The starting design was a nanobody against a bacterial helix-turn-helix type 11 domain-containing protein, of which the sequence below may be only one domain. All structures and outcomes here were computed, and none was confirmed by experiment.

Target sequence: MQIQREENRKLHGTKEMTKEMTKEMNSAIKMLMKENPMISASEIAKILSVSAESVRYRIKIMKRAGEIQRKGSTKKGRWEIMT

Starting nanobody: QVQLQESGGGLVQPGGSLRLSCAASGSLSRFAVVGWYRQAPGKQREQVATILSSGVILYADSVKGRFTISRDNAKNTVYLQMNSLKPEDTAVYYCNAHEVIPGRPAGESWGQGTQVTVSS

Here is the predicted structure of the unmutated complex.
């Protein structure tokens, strides 16, 4: 039983965030986008000391949920917080 | 250029408490993100606690419920209250701050670190 729980935890590493941590992470990302609408996922990850994959995943989810959007091209776009 | 100075480290027994301070030489309100990091010998530096200017707070799982970060802009100081300390909390603790300005790369400042030793 312990071995299976350890393996399952390893398989869901980046998905092991609590609902509270997810909410706080989303809010942190949005705040940084509000302060600098041209901020990159890499820069967000550096500032928050989290993986770039986690930031991109959070961004993907928030975009699909309509919480944020990218206006303009991928290279010259700006983040917009939809509230 | 803003300088960060940590203080409050020391030797404490398991279960004890310490309060770390990070004083900024300039206005702390310029920083969108301020946080505490730690590095134990032979390990990578890890995030401990981060506070954003909006009031949003992020904690590492290992310290959540035991550590509390707070920010006093009037005193240009960030605090880390550390309770229920464990030997695994032994590390050099660093203060870090980021200035986020539209259209510019984020500015970053680090303190020199303060040692926390938790030993039975």
């Amino acid at each position: 039983m312990q071995i299976q729980r350890e393996e399952n935890r390893k398989l869901h590493g980046t998905k092991e965030m609590t609902k509270e941590m997810t909410k706080e992470m989303n809010s942190a990302i949005k705040m940084l986008m509000k302060e600098n609408p041209m901020i990159s996922a890499s820069e967000i990850a550096k500032i928050l000391s989290v993986s770039a994959e986690s930031v991109r995943y959070r961004i993907k989810i928030m975009k699909r949920a309509g919480e944020i959007q990218r206006k303009g091209s991928t290279k010259k776009g700006r983040w917009e917080i939809m509230t | 250029q803003v300088q960060l100075q940590e203080s409050g480290g020391g030797l404490v027994q398991p279960g004890g408490s310490l309060r770390l301070s990070c004083a900024a030489s300039g206005s702390l309100s310029r920083f969108a993100v301020v946080g505490w990091y730690r590095q134990a010998p032979g390990k990578q530096r890890e995030q401990v606690a981060t506070i954003l200017s909006s009031g949003v707070i992020l904690y590492a799982d290992s310290v959540k419920g035991r550590f509390t970060i707070s920010r006093d802009n009037a005193k240009n100081t960030v605090y880390l209250q550390m309770n229920s300390l464990k030997p695994e909390d032994t590390a050099v603790y660093y203060c870090n701050a980021h200035e986020v300005i539209p259209g510019r790369p984020a500015g970053e400042s680090w303190g020199q670190g303060t040692q926390v030793t938790v030993s039975s």

Numbering is sequential along each chain and follows no antibody scheme. The nanobody sat on a largely helical surface. Its CDR2 covered one target helix, with L52 against A28 and M31, V56 against S27 and A28, and L58 against E24. Target I47 was surrounded by the binder's V33 from CDR1 and H98 and A106 from CDR3. Elsewhere in CDR3, V100 rested on target E35, and the backbones of G103 and A106 hydrogen bonded to target N36 and E43, respectively.

The framework also took part: Y37 and Q47 lay against target S49, D61 met target M21, and K64 formed a salt bridge with target E20. Each variant below made one substitution in the binder and was compared with the incumbent, the best design up to that point.

## Variant 1: position 33 in CDR1

The predicted binding verdict for V to F at position 33 was much worse. Valine had packed against target I47, whereas the phenylalanine variant could not be placed on the target with confidence. Since H98 and A106 already shared that isoleucine, there was probably no room for an aromatic ring. The starting design remained the incumbent.

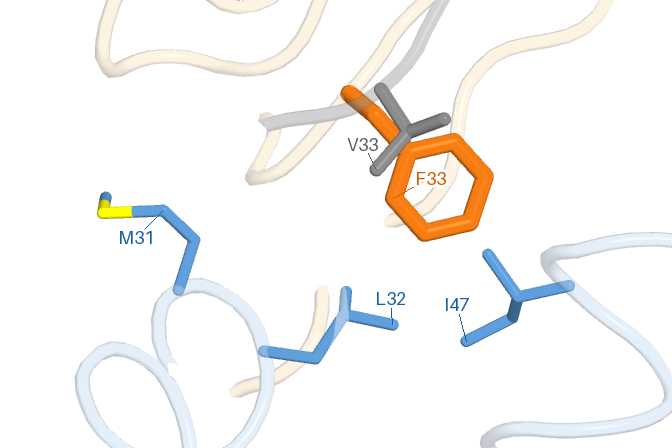
V to F at position 33 near target M31, L32 and I47, with the old side chain in gray, the new one in orange and target residues in blue. In every panel, a dashed line is a polar contact in that particular model; the text follows the consensus of the predictions, so the two can differ.

## Variant 2: position 106 in CDR3

A to M at position 106 appeared detrimental to predicted binding. Alanine had done two jobs, touching target I47 and hydrogen bonding to target E43 through its backbone. With methionine, no reliable pose emerged. A residue whose backbone lies this close to the target may have little space for a long side chain, even a hydrophobic one. Alanine stayed.

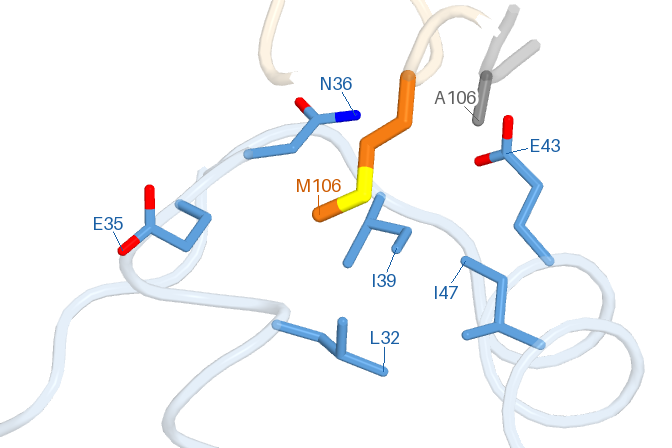
A to M at position 106, with target L32, E35, N36, I39, E43 and I47.

## Variant 3: position 101 in CDR3

With I to R at position 101, the binder's modelled hold on the target was stronger. The local contacts did not explain it, since isoleucine and arginine both only brushed target E35 and N36. The differences were elsewhere: binder Y37 gained a hydrogen bond to target S49, the backbone of binder R104 gained one to target N36, and binder V56 lost its packing on target S27.

A positive charge near E35 may have helped, and arginine generally tolerates an exposed edge better than isoleucine does, but no salt bridge was seen. This variant became the incumbent, and R101 was carried forward.

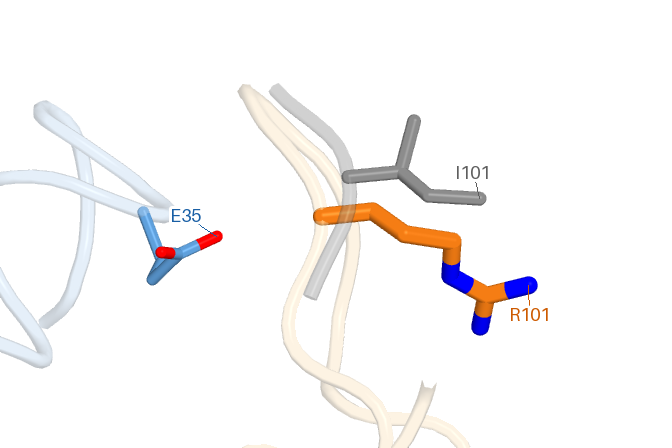
I to R at position 101 beside target E35.

## Variant 4: position 108 in CDR3

Predicted affinity after E to K at position 108 was greatly reduced. The glutamate had only grazed target K46, and the lysine made no consistent contact with the target. Charges act at a distance, so the likely explanation is that a loose attraction to K46 turned into repulsion between two lysines. E108 was retained.

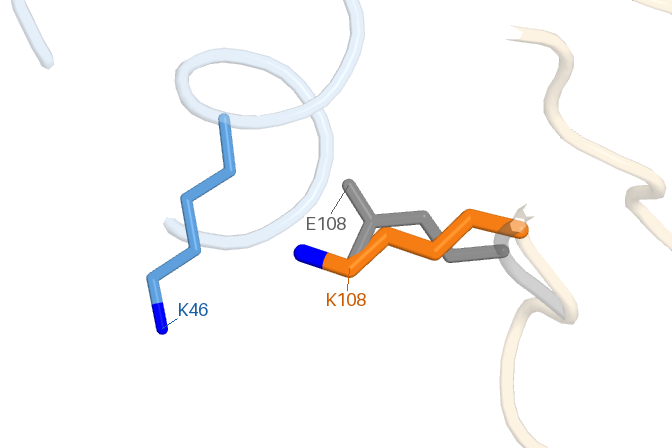
E to K at position 108 beside target K46.

## Variant 5: position 54 in CDR2

S to A at position 54 was roughly neutral for predicted binding. Both residues made only glancing contact with target M31. Their neighbors shifted somewhat: binder L52 picked up target L32, and binder V56 traded the E24 it touched in the incumbent for S27 and A28. The serine hydroxyl seemed to contribute little, and the rearranged packing brought no clear gain. The incumbent kept its serine.

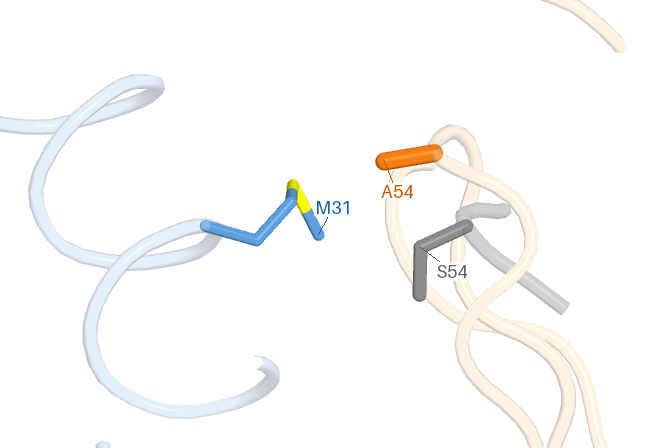
S to A at position 54 beside target M31.

## Variant 6: position 58 in CDR2

With L to A at position 58, modelled recognition of the target was far poorer than in the incumbent. There the leucine had made only light contact with target L48, yet trimming it to a methyl group left no dependable pose. So faint a contact hardly accounts for the loss. Leucine may have filled space at the interface or supported the binder's own surface beside CDR2. The substitution was dropped.

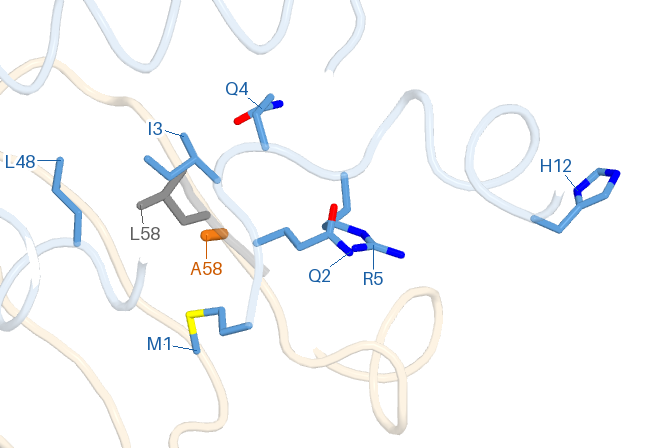
L to A at position 58, with target residues including R5, H12 and L48.

## Variant 7: position 58 in CDR2

For L to N at position 58, the computed verdict on binding was much worse. The light touch on target L48 gave way to an uncertain placement of the whole binder. Asparagine is branched like leucine and close to it in size, but it ends in a polar amide. Together with the alanine result, this suggested that the position needed nonpolar character as well as bulk. Leucine stayed.

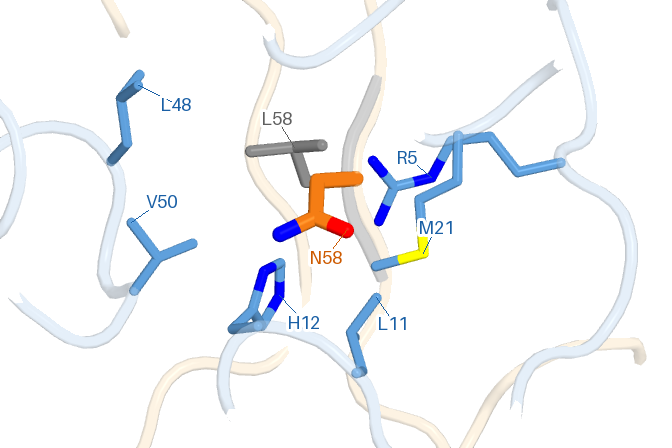
L to N at position 58, laid onto the earlier design's pose, with target residues including M21, L48 and V50.

## Variant 8: position 52 in CDR2

L to F at position 52 appeared strongly detrimental to predicted binding. In the incumbent, leucine packed against target A28, M31 and L48, a nonpolar patch well suited to an aliphatic side chain. Phenylalanine yielded no trustworthy pose. Because it is also hydrophobic, shape was the likelier problem: a broad, rigid ring may not fit where a branched chain does. L52 was kept.

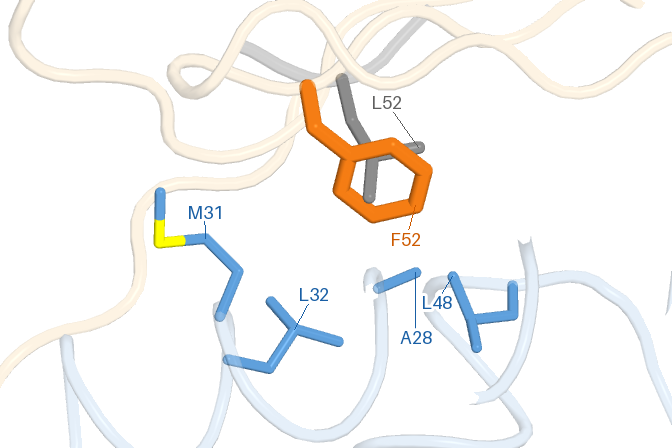
L to F at position 52, with target A28, M31, L32 and L48.

## Variant 9: position 58 in CDR2

With L to Q at position 58, the binder's predicted hold on the target was much weaker. Leucine had skimmed target L48, while the glutamine variant did not settle into a credible pose. Glutamine reaches farther than asparagine and is more flexible, but that did not help, which again pointed to polarity as the difficulty. The incumbent stood.

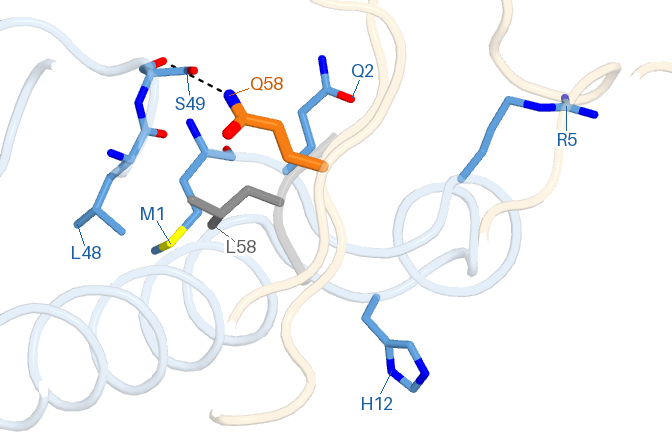
L to Q at position 58, with target residues including H12, L48 and S49.

## Variant 10: position 57 in CDR2

Expected affinity after I to P at position 57 fell sharply. Isoleucine had been at the margin of target E24, and with proline the binder's position became uncertain. The lost contact was probably secondary. Proline removes a backbone NH and restricts the chain's geometry, which could have distorted the stretch carrying V56 and L58. Isoleucine was retained.

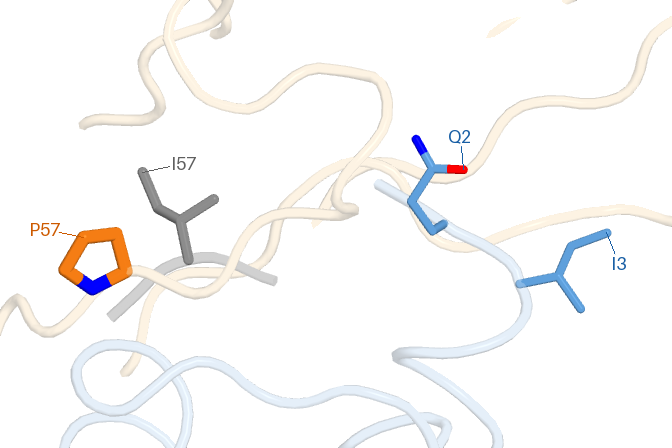
I to P at position 57, with target Q2 and I3.

## Variant 11: position 58 in CDR2

L to E at position 58 was highly unfavorable for predicted binding. Once more, leucine's slight contact with target L48 was replaced by no well-defined pose. A carboxylate is costly to bury and might also have been repelled by target E24. However, the uncharged replacements had fared very poorly too, so the simplest inference was that all of them lacked leucine's hydrophobic bulk. L58 stayed.

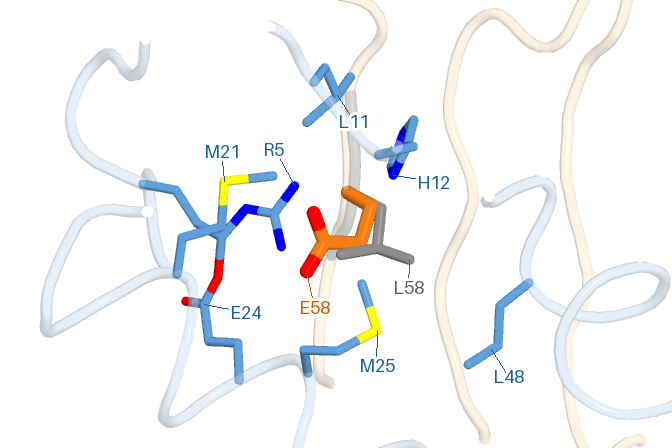
L to E at position 58, laid onto the earlier design's pose, with target residues including M21, E24, M25 and L48.

## Variant 12: position 102 in CDR3

With P to D at position 102, predicted recognition of the target fell far below the incumbent's. Proline had lain loosely along target E35, N36 and P37, and the aspartate variant could not be positioned reliably. The substitution may have loosened the turn that presented G103 and R104 to N36, or put an unwelcome negative charge near E35. This variant could not separate the two effects. Proline was kept.

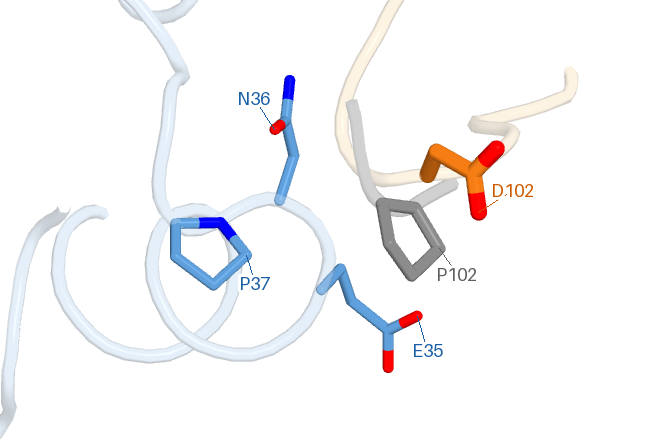
P to D at position 102, with target E35, N36 and P37.

## Variant 13: position 56 in CDR2

The modelled binding verdict for V to T at position 56 was an improvement. Threonine packed on target E24 just as valine had, and binder L58 gained packing against target M25. Threonine keeps valine's branched shape while swapping a methyl for a hydroxyl, which plausibly suited an acidic neighbor better, although no new hydrogen bond appeared. The benefit may also have come from L58 settling onto the methionine. This variant, carrying both T56 and R101, became the incumbent.

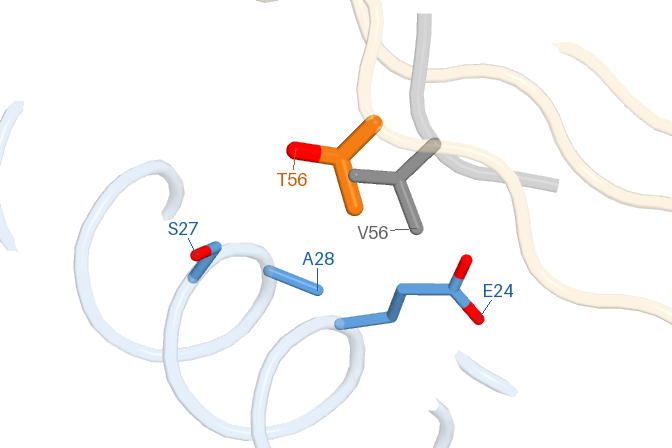
V to T at position 56, with target E24, S27 and A28.

## Variant 14: position 104 in CDR3

R to S at position 104 appeared to harm predicted binding. The backbone hydrogen bond to target N36 was present with either residue, so the contacts offered no explanation. Arginine may have supplied a distant attraction to target E35 and E43, or helped the loop hold its shape. R104 was retained.

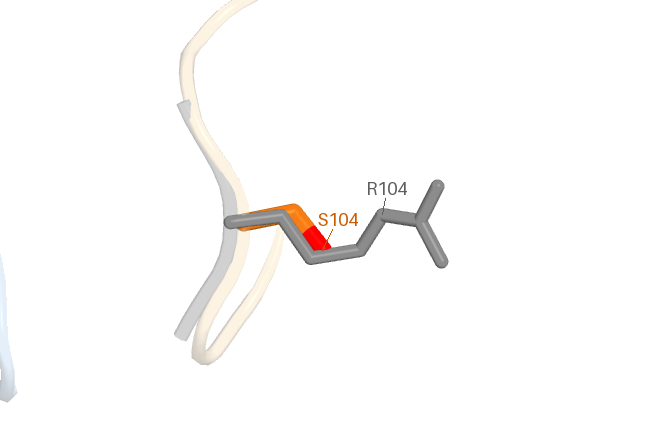
R to S at position 104, with no target residue close enough to be drawn.

## Variant 15: position 106 in CDR3

With A to K at position 106, the binder's computed hold on the target was weaker. Lysine formed a salt bridge with target E43, but gave up alanine's backbone hydrogen bond to that residue and its packing on target I47. The loop's contacts with target N36 also changed: binder G103 lost its backbone hydrogen bond, V100 gained one, and P102 gained packing.

As with methionine, a long side chain seemed to disturb a close fit, and the new salt bridge did not compensate. Alanine stayed.

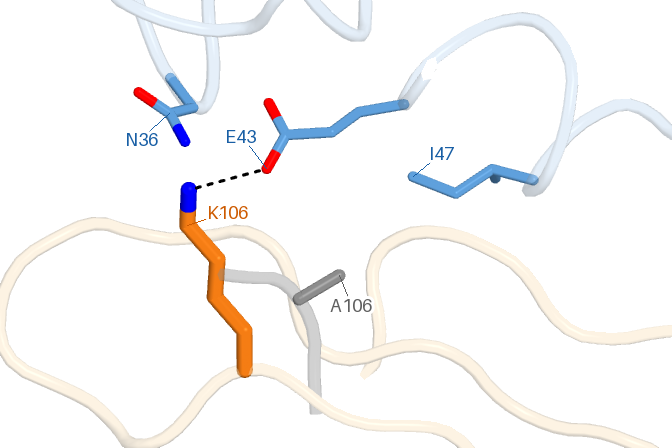
A to K at position 106, with target N36, E43 and I47.

## Variant 16: position 105 in CDR3

Predicted affinity after P to F at position 105 was much reduced. Proline had only just reached target E43, and phenylalanine found no stable contact. The larger losses were next door, where binder G103 lost its backbone hydrogen bond to target N36 and binder A106 let go of both E43 and I47. New packing of binder V100 on target L32 did not make up for this. Proline had probably been holding the loop in a shape that allowed those contacts, and it was kept.

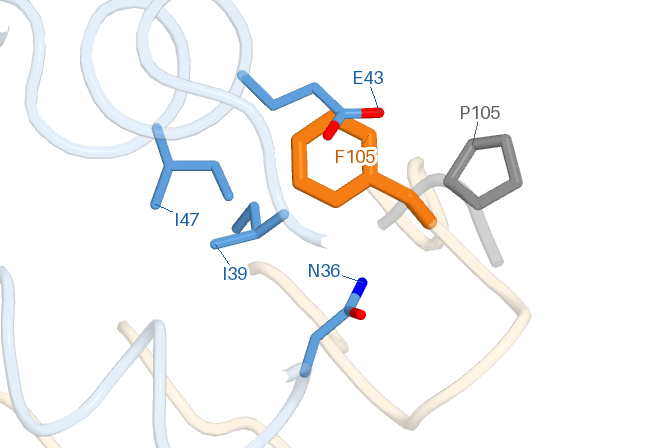
P to F at position 105, with target N36, I39, E43 and I47.

## The resulting design and what the target wants

The best design overall was variant 13, which combined I to R at position 101 with V to T at position 56. It was predicted to bind far better than the starting design, though its modelled interface was only moderately confident.

Final nanobody: QVQLQESGGGLVQPGGSLRLSCAASGSLSRFAVVGWYRQAPGKQREQVATILSSGTILYADSVKGRFTISRDNAKNTVYLQMNSLKPEDTAVYYCNAHEVRPGRPAGESWGQGTQVTVSS

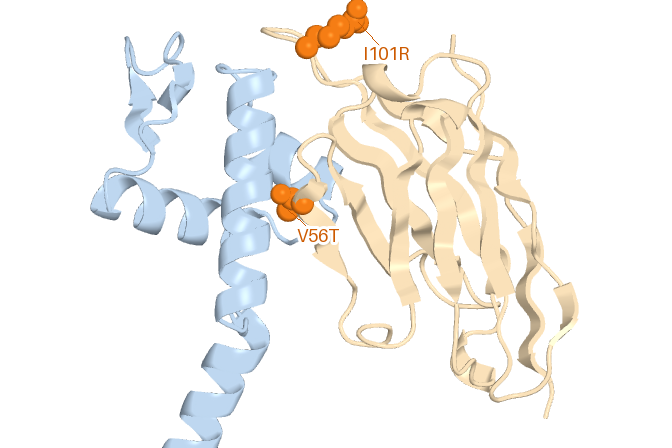
The whole final complex, with the target in pale blue, the binder in pale orange and the side chains that differ from the start as orange spheres.

The predictions favored closely fitted aliphatic side chains on the target's nonpolar patches: binder V33 and A106 on I47, L52 on A28 and M31, and L58 on E24 and M25. Binder H98 on I47, V100 on E35, and Y37 and Q47 on S49 also lined the interface, but were never varied.

They also favored a CDR3 that presented the backbones of G103 and R104 to target N36 and that of A106 to target E43, with P102 and P105 probably maintaining its shape. Around the edges, the preferred residues were polar or charged: threonine at 56 beside target E24, arginine at 101 and 104 in the loop that passed target E35, and glutamate at 108 near target K46. Position 54 accepted serine or alanine.

By the same predictions, the things to avoid were phenylalanine at 33 or 52, long side chains at 106, small or polar residues at 58, proline at 57, the tested replacements for either CDR3 proline, serine at 104 and a positive charge at 108.